An arginine sits near the middle of this site, on a target helix, with aromatic and greasy neighbours close by. It offers a binder a positive charge, a long side chain to lie against and a chance to hydrogen bond, all in one place. The target is a winged helix-turn-helix domain-containing protein from Blautia, and the binder is a minibinder of 72 residues. Every structure and every change in binding described here was computed by a structure prediction model; none was measured in the lab.

Target sequence: MDKTLLKEQEPMRIGELYIQSEQHKVLKRDQEVRLTNIEFRILYVLALHQGSILSKEQIYNFVWNGEYLRDDSNITSHIRRLRKKIEDDPSRPEYIQTVRGVGYRMNMVKKE

Starting binder sequence: SPEEAAELRRQIRELTRLARTYQIIIAYLQRRAAAAGGAERRAIKKRLNDAQYDYIYILYLIFRLEQRLAAQ

Modelled complex:
Amino acid sequence: MDKTLLKEQEPMRIGELYIQSEQHKVLKRDQEVRLTNIEFRILYVLALHQGSILSKEQIYNFVWNGEYLRDDSNITSHIRRLRKKIEDDPSRPEYIQTVRGVGYRMNMVKKE
Amino acid sequence: SPEEAAELRRQIRELTRLARTYQIIIAYLQRRAAAAGGAERRAIKKRLNDAQYDYIYILYLIFRLEQRLAAQ
């Protein structure tokens, strides 16, 4: 098994979020934001595909890999909780955008 | 170029095979975690979590290569 492509995952910086891929942690304005495992997986996959719309099914397949048997499979609820933790105003999100009828996208947040 | 497209397809096949291996590993670790308790369960869940992140990243790499192939 060739793991050389997996060894060096650099941190991702999106606006005020600093996503530590190797540590599975996120900082907002240098303060750690405690996320559940599911919340971080959703954040991670959206950040990796920043700018691209991922459908609920795509997020589901990336994040759960067939392991879902309970309310863990409710992506909308997890995104709501994630927004409450990382958005300044969850009702007007800057990071995780809903594209109605299509899915979700990590917005191209301008860095200052 | 035909040569470039062939190489991209080869890489996609290799990563797809790797993704399938990770699915097998993840399914195995899920079963072990369900049967374990205490410190053993926590250790298995850490390995499971790490494998799931690797799987997410492998799928992202495949996505990137498919985009490059489509741009040929």

The arginine is Arg41 of the target. Around it lie target Tyr44, Val45 and Leu48 on helices, His24 on a strand, Phe62 on another helix and Asn65 in a loop. The starting binder met this surface mainly with its second helix, which was rich in tyrosine: binder Tyr53, Tyr55, Tyr57 and Tyr60 all made contact. Binder Asn49 and Gln52 hydrogen bonded to Arg41. Each mutant below was built on the running best and compared with it.

## Mutant 1: Gln23 to Lys, Tyr55 to Trp

Once Gln23 to Lys and Tyr55 to Trp were in the sequence, affinity was predicted to be higher, and the mutant became the running best. Binder residue 23, on helix 1, had only grazed target Asn65; as Lys it rested against it. Tyr55, on helix 2, had touched Asn65 alone. Trp55 also reached Phe62 and hydrogen bonded to the backbone of Asn61 and Phe62. The larger aromatic surface of Trp probably suited Phe62, though the two mutations were not separated.

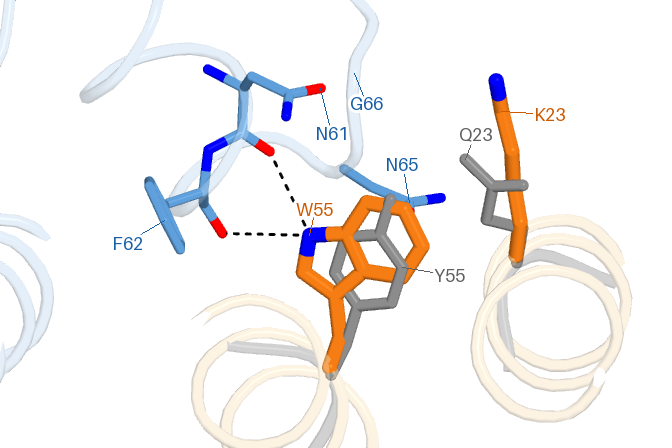
Binder mutations Tyr55 to Trp and Gln23 to Lys, old side chains gray and new ones orange, near target residues Asn61, Phe62, Asn65 and Gly66 in blue. The close-ups each come from a single predicted structure, whose polar contacts are dashed; the text goes by what most predictions agree on, which may be fewer bonds.

## Mutant 2: Ile56 to Val, Tyr57 to Leu

In silico, the affinity of the variant with Ile56 to Val and Tyr57 to Leu declined sharply relative to the running best, and neither mutation was kept. Both residues sit on binder helix 2. Ile56 had lain against target Arg41, Tyr44, Val45 and Phe62, and Tyr57 against Gln9 and Leu48. The model could not place the mutant reliably, so there are no new contacts to read, and the old ones do not explain so large a predicted loss.

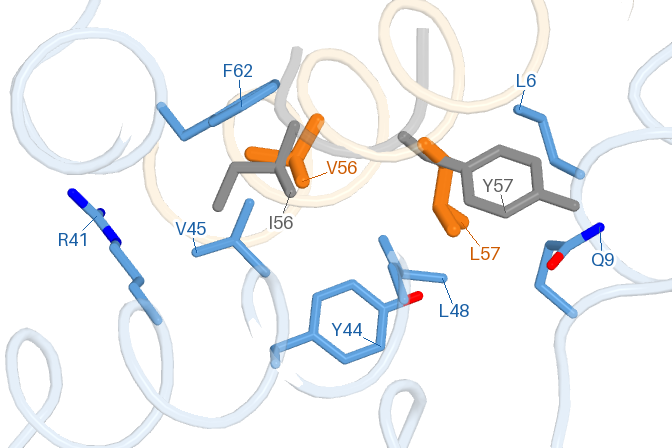
Binder mutations Ile56 to Val and Tyr57 to Leu, with target residues Leu6, Gln9, Arg41, Tyr44, Val45, Leu48 and Phe62.

## Mutant 3: Tyr53 to Val

Against the target, the Tyr53 to Val form was predicted to perform better than the running best, and it took over that place. On binder helix 2, Val53 touched the same four target residues as Tyr53: His24, Phe40, Arg41 and Tyr44. Nearby, binder Asn49 met Asn37, Asp50 hydrogen bonded to His24, and Asp54 hydrogen bonded to Gln9. Tyr22 lost Leu6, and Trp55 lost its hydrogen bond to the backbone of Asn61. The smaller Val may have let its neighbours settle closer to the target.

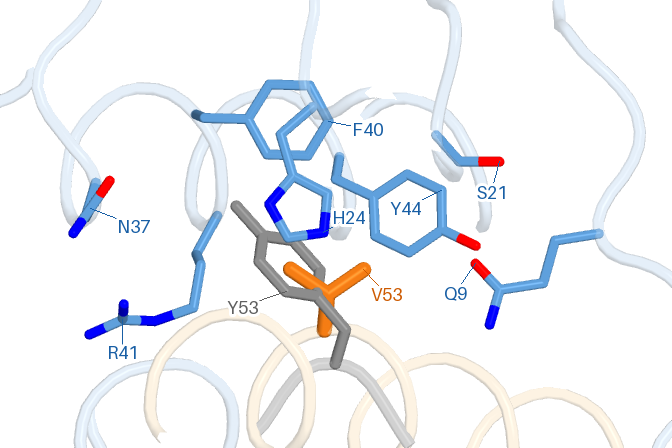
Binder mutation Tyr53 to Val, with target residues Gln9, Ser21, His24, Asn37, Phe40, Arg41 and Tyr44.

## Mutant 4: Arg10 to Phe, Ile26 to Val, Tyr57 to Trp

Due to Arg10 to Phe, Ile26 to Val and Tyr57 to Trp together, the interaction was predicted to be severely undermined, and the mutant was set aside. On helix 1, Arg10 had no lasting contact with the target, while Ile26 rested on Asn65. On helix 2, Tyr57 had touched Gln9, Tyr44 and Leu48. No trustworthy placement came back for the mutant. Trp is bulkier than Tyr and may have crowded position 57, but the three mutations cannot be told apart.

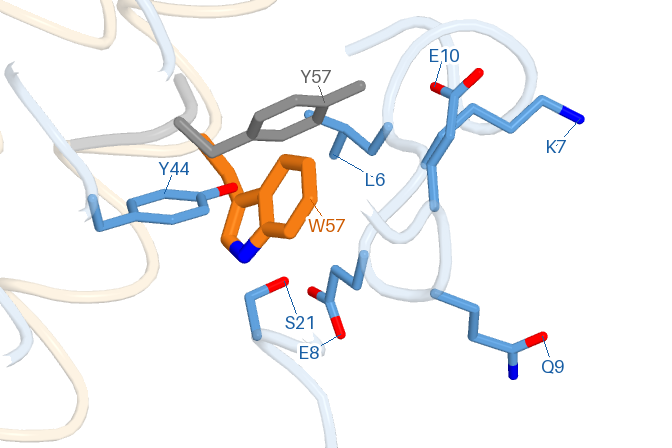
Binder mutation Tyr57 to Trp, with target residues Leu6, Lys7, Glu8, Gln9, Glu10, Ser21 and Tyr44.

## Mutant 5: Ile56 to Val, Tyr57 to Leu, Leu59 to Ala, Tyr60 to Ser

Once Ile56 to Val, Tyr57 to Leu, Leu59 to Ala and Tyr60 to Ser were all in the sequence, affinity was predicted to be higher, and the set was carried forward. All four lie on binder helix 2. Val56 kept Arg41, Tyr44 and Val45 but lost Phe62. Leu57 kept its three contacts and added Leu6. Ala59 still met Phe62, and Ser60 kept Leu48 and His49 while adding a hydrogen bond to His49. Elsewhere, Asn49 lost its hydrogen bond to Arg41 and Asp54 its bond to Gln9. Smaller side chains may have allowed closer packing. The first two mutations had failed in mutant 2, but there residue 53 was still Tyr and residues 59 and 60 were unchanged, so the cause of the reversal is open.

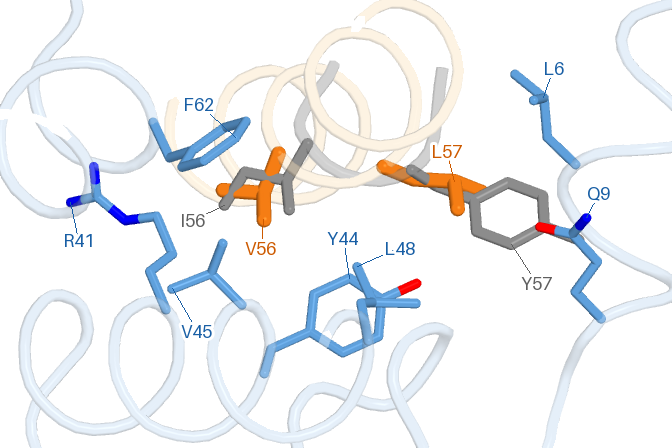
Binder mutations Ile56 to Val and Tyr57 to Leu, with target residues Leu6, Gln9, Arg41, Tyr44, Val45, Leu48 and Phe62.

## Mutant 6: Ala6 to Arg, Gln11 to Arg, Thr21 to Arg, Asp54 to Lys

In silico, the affinity of the variant with Ala6 to Arg, Gln11 to Arg, Thr21 to Arg and Asp54 to Lys improved over the running best, and all four stayed. On helix 1, Gln11 had made no steady contact; Arg11 formed a salt bridge with target Glu8 and hydrogen bonded to the backbone of Thr4. Residues 6 and 21 touched nothing lasting before or after. Lys54, on helix 2, only brushed Leu5 and Gln9. The pairing of opposite charges at Arg11 and Glu8 is the likeliest contributor, though it was not tested alone.

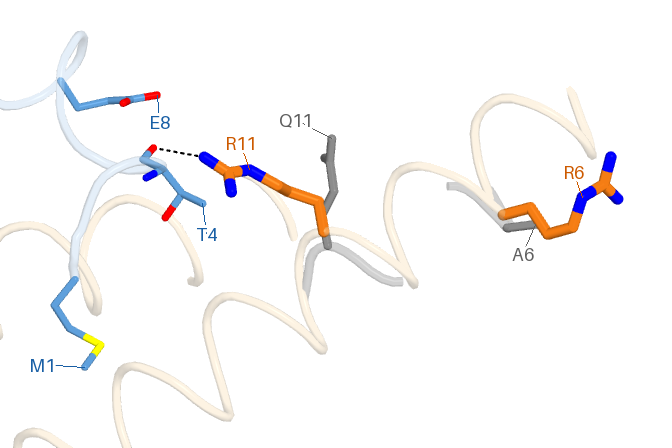
Binder mutations Gln11 to Arg and Ala6 to Arg, with target residues Met1, Thr4 and Glu8.

## Mutant 7: Val56 to Tyr

Against the target, the Val56 to Tyr form was predicted to perform far worse than the running best, and it was dropped. Val56, on binder helix 2, had rested against Arg41, Tyr44 and Val45. With Tyr there, the model gave no dependable position for the binder. Tyr is much larger than Val, and the space beside these three target residues may not admit it.

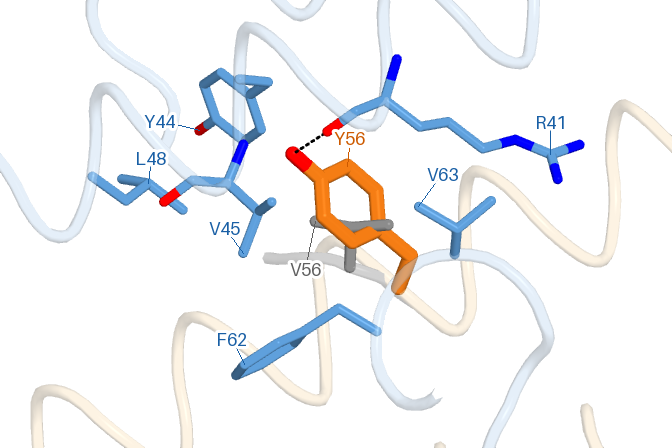
Binder mutation Val56 to Tyr, with target residues Arg41, Tyr44, Val45, Leu48, Phe62 and Val63.

## Mutant 8: Val53 to Phe, Trp55 to Tyr, Val56 to Met, Phe63 to Arg

Due to Val53 to Phe, Trp55 to Tyr, Val56 to Met and Phe63 to Arg, the interaction was predicted to be badly undermined, and none was retained. All four sit on binder helix 2. Before, Val53 met His24, Phe40, Arg41 and Tyr44; Trp55 met Asn65; Val56 met Arg41, Tyr44 and Val45; Phe63 met His49 and Phe62. The mutant's placement was too uncertain to interpret. Added bulk at 53 and 56 is a plausible cause, but with four mutations at once it remains a guess.

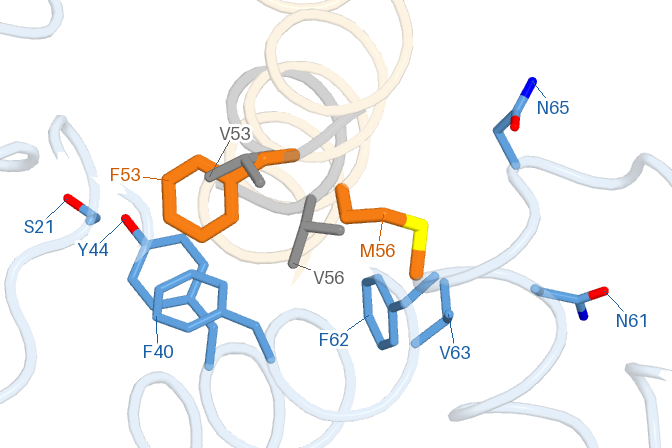
Binder mutations Val53 to Phe and Val56 to Met, the variant laid onto the earlier design's pose, with target residues Ser21, Phe40, Tyr44, Asn61, Phe62, Val63 and Asn65.

## Mutant 9: Asp50 to Thr, Lys54 to Met, Ser60 to Gln

Once Asp50 to Thr, Lys54 to Met and Ser60 to Gln were in the sequence, affinity was predicted to be far lower, and the running best did not change. On binder helix 2, Asp50 had hydrogen bonded to His24, Lys54 had made only faint contact with Leu5 and Gln9, and Ser60 had touched Leu48 and His49, with a hydrogen bond to His49. The mutant could not be placed with confidence. Thr lacks the negative charge that Asp held beside His24, which may have mattered, but no single mutation can be blamed.

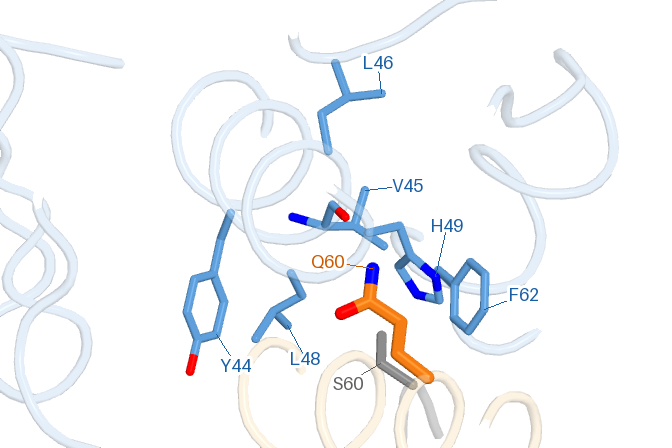
Binder mutation Ser60 to Gln, the variant laid onto the earlier design's pose, with target residues Tyr44, Val45, Leu46, Leu48, His49 and Phe62.

## Mutant 10: Ala19 to Lys, Ile24 to Arg, Arg64 to Lys

In silico, the affinity of the variant with Ala19 to Lys, Ile24 to Arg and Arg64 to Lys improved over the running best, and it became the new one. Residues 19 and 24, on helix 1, had no steady target contact before or after. On helix 2, Lys64 kept the hydrogen bond to the backbone of Leu48 and also rested on His49. Unmutated Gln52 now hydrogen bonded to Asn65 through both side chain and backbone. Those extra polar contacts may account for part of the predicted gain.

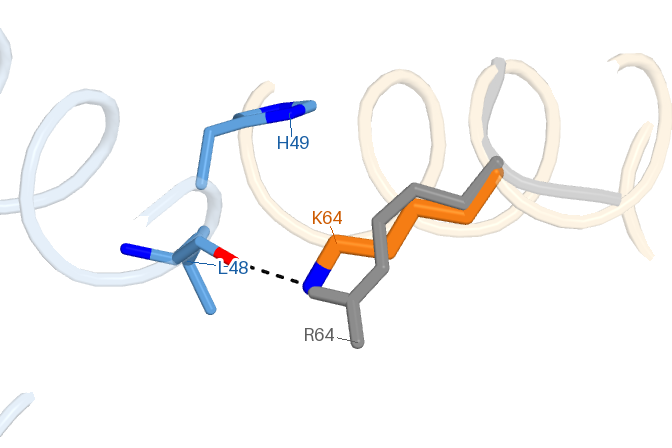
Binder mutation Arg64 to Lys, with target residues Leu48 and His49.

## Mutant 11: Leu18 to Val, Lys23 to Gly, Ala59 to Leu

Against the target, the form with Leu18 to Val, Lys23 to Gly and Ala59 to Leu was predicted to perform worse than the running best, and it was not adopted. On helix 1, Val18 kept only a light touch on Leu5, and residue 23 lost its hydrogen bond to the backbone of Asn65. On helix 2, Leu59 still met Phe62, as Ala59 had. Gln52 lost its contacts with Asn65. Gly has no side chain with which to replace Lys23's bond, a likely part of the loss.

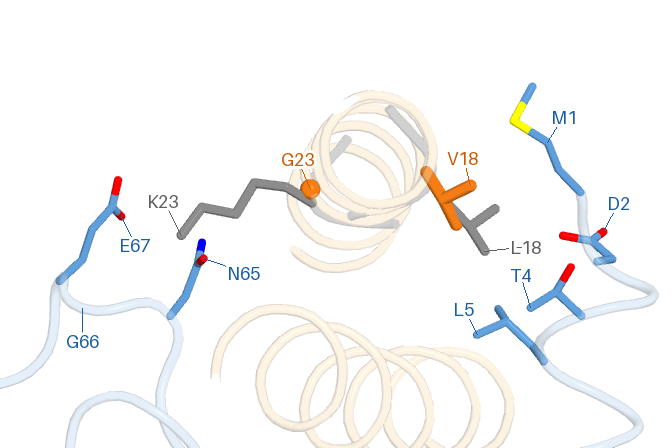
Binder mutations Leu18 to Val and Lys23 to Gly, with target residues Met1, Asp2, Thr4, Leu5, Asn65, Gly66 and Glu67.

## Mutant 12: Gln52 to Ile, Ser60 to Ala

Due to Gln52 to Ile and Ser60 to Ala, the interaction was predicted to be heavily undermined, and both were discarded. On binder helix 2, Gln52 had hydrogen bonded to Arg41 and Asn65; Ile52 merely lay against Arg41. Ala60 still touched Leu48 and His49 but lost the hydrogen bond to His49. Asn49 also lost its bond to Asn37. Neither Ile nor Ala has a polar side chain to restore the missing bonds, which fits the result without dividing the blame.

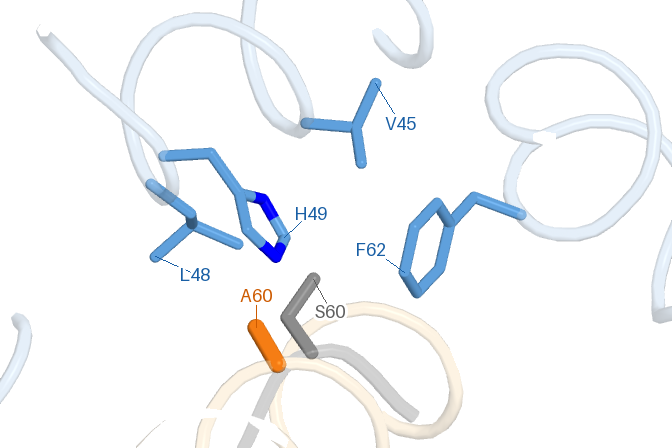
Binder mutation Ser60 to Ala, with target residues Val45, Leu48, His49 and Phe62.

## Mutant 13: Arg21 to Tyr, Ile58 to Val

Once Arg21 to Tyr and Ile58 to Val were in the sequence, affinity was predicted to be essentially unchanged, and the running best was kept. Residue 21, on helix 1, made no steady contact in either form. On helix 2, Ile58 had rested on Leu5, and Val58 touched it more lightly. Val is only slightly smaller than Ile, so a small effect is unsurprising.

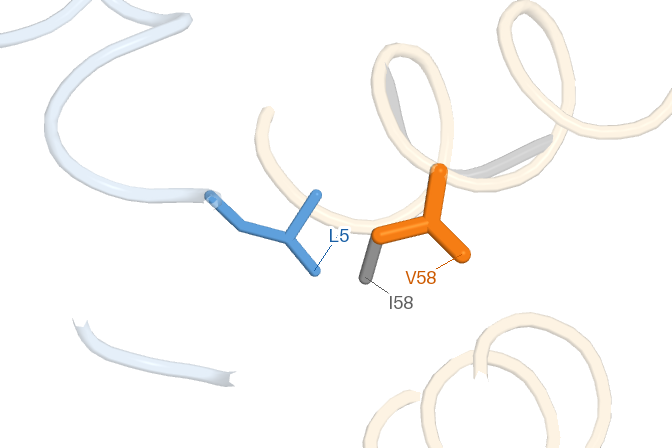
Binder mutation Ile58 to Val, with target residue Leu5.

## Mutant 14: Val53 to Phe, Leu57 to Tyr

In silico, the affinity of the variant with Val53 to Phe and Leu57 to Tyr declined greatly relative to the running best, and it went no further. Both residues are on binder helix 2. Phe53 met the same four target residues as Val53. Tyr57 kept Leu48 and gained Leu6 but gave up Leu5, Glu8, Gln9 and Tyr44. Asn49 lost Asn37, and Asp50 lost its hydrogen bond to His24. The two larger aromatic side chains may have pushed this neighbourhood apart.

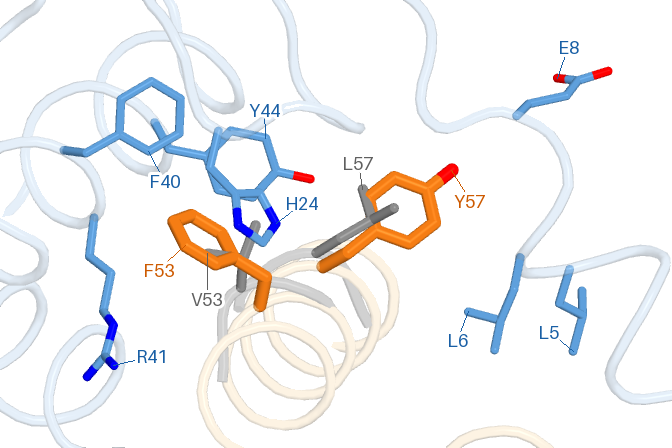
Binder mutations Val53 to Phe and Leu57 to Tyr, with target residues Leu5, Leu6, Glu8, His24, Phe40, Arg41 and Tyr44.

## Mutant 15: Gln52 to Ser

Against the target, the Gln52 to Ser form was predicted to perform worse than the running best, and it was not kept. On binder helix 2, Gln52 had hydrogen bonded to Arg41 and Asn65. Ser52 still rested on Arg41, but every hydrogen bond and the contact with Asn65 were gone. Ser is polar but shorter, and probably could not reach both partners.

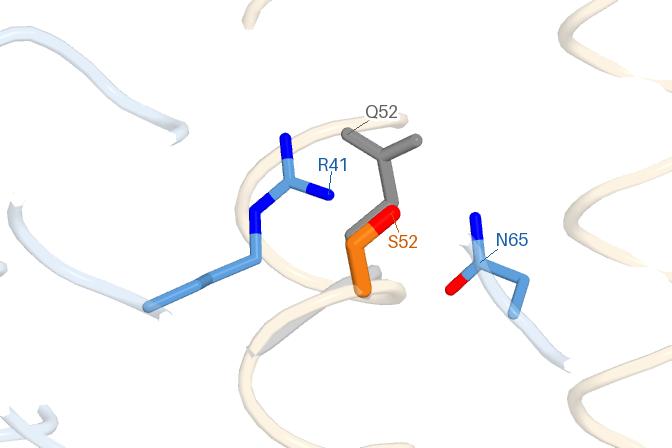
Binder mutation Gln52 to Ser, with target residues Arg41 and Asn65.

## Mutant 16: Glu14 to Lys, Leu18 to Phe, Lys54 to Arg

Due to Glu14 to Lys, Leu18 to Phe and Lys54 to Arg, the interaction was predicted to be neither reinforced nor undermined, and the running best stood. On helix 1, Glu14 gave up a hydrogen bond to Thr4, while Lys14 formed a salt bridge with Asp2. Phe18 kept Leu5 and added Asp2. On helix 2, residue 54 exchanged a faint touch on Gln9 for contact with Met1. The new contacts may simply have offset the old.

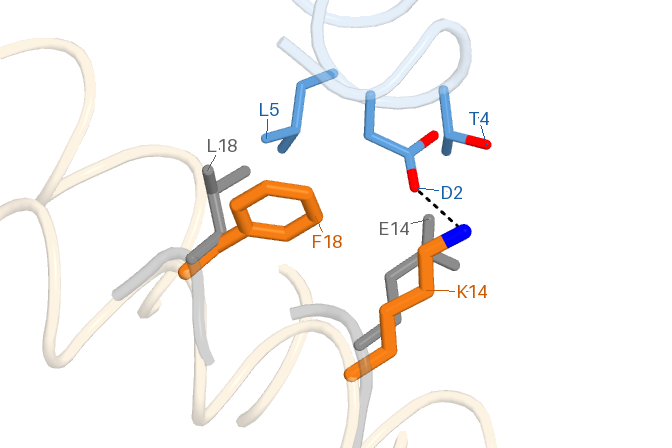
Binder mutations Leu18 to Phe and Glu14 to Lys, with target residues Asp2, Thr4 and Leu5.

## The final design

The overall best was mutant 10, predicted to bind far better than the starting design, with a confidently modelled interface.

Final binder sequence: SPEEARELRRRIRELTRLKRRYKRIIAYLQRRAAAAGGAERRAIKKRLNDAQVKWVLIASLIFKLEQRLAAQ

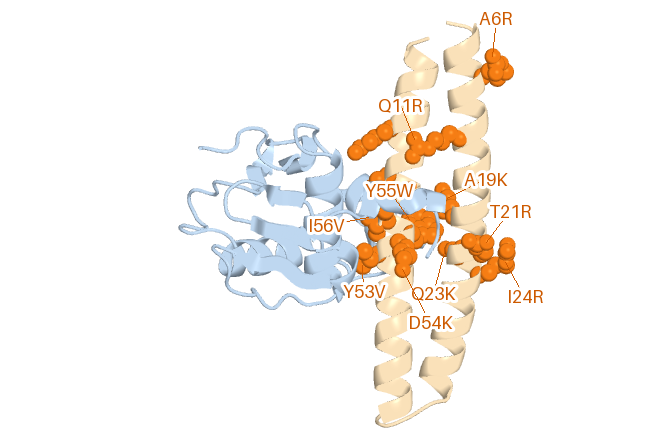
The whole final complex, target pale blue and binder pale orange, with the side chains that differ from the start shown as orange spheres.

## What this target wants from a binder

The predictions favored a second helix with compact, greasy residues at its centre and polar ones around them. Val suited position 53, facing His24, Phe40, Arg41 and Tyr44: it beat Tyr when tested alone, and Phe appeared only in mutants that fared far worse. Position 56, against Arg41, Tyr44 and Val45, also favored Val; Tyr alone was strongly disfavored. Leu at 57 and Ala at 59 belonged to a successful set, but their separate shares are unknown.

Position 52 called for Gln, long and polar enough to hydrogen bond to both Arg41 and Asn65; Ser alone weakened the predicted binding. Less certainly, because other mutations came along, the predictions favored Trp at 55 near Phe62 and Asn65, Ser at 60 beside His49, Asp at 50 beside His24, Lys at 23 near Asn65, and Arg at 11 opposite Glu8. Positions 14, 18, 54 and 58 tolerated at least one change in mutants that held level. The things to avoid are large side chains at 53 and 56, and any replacement at 52 that gives up its hydrogen bonds.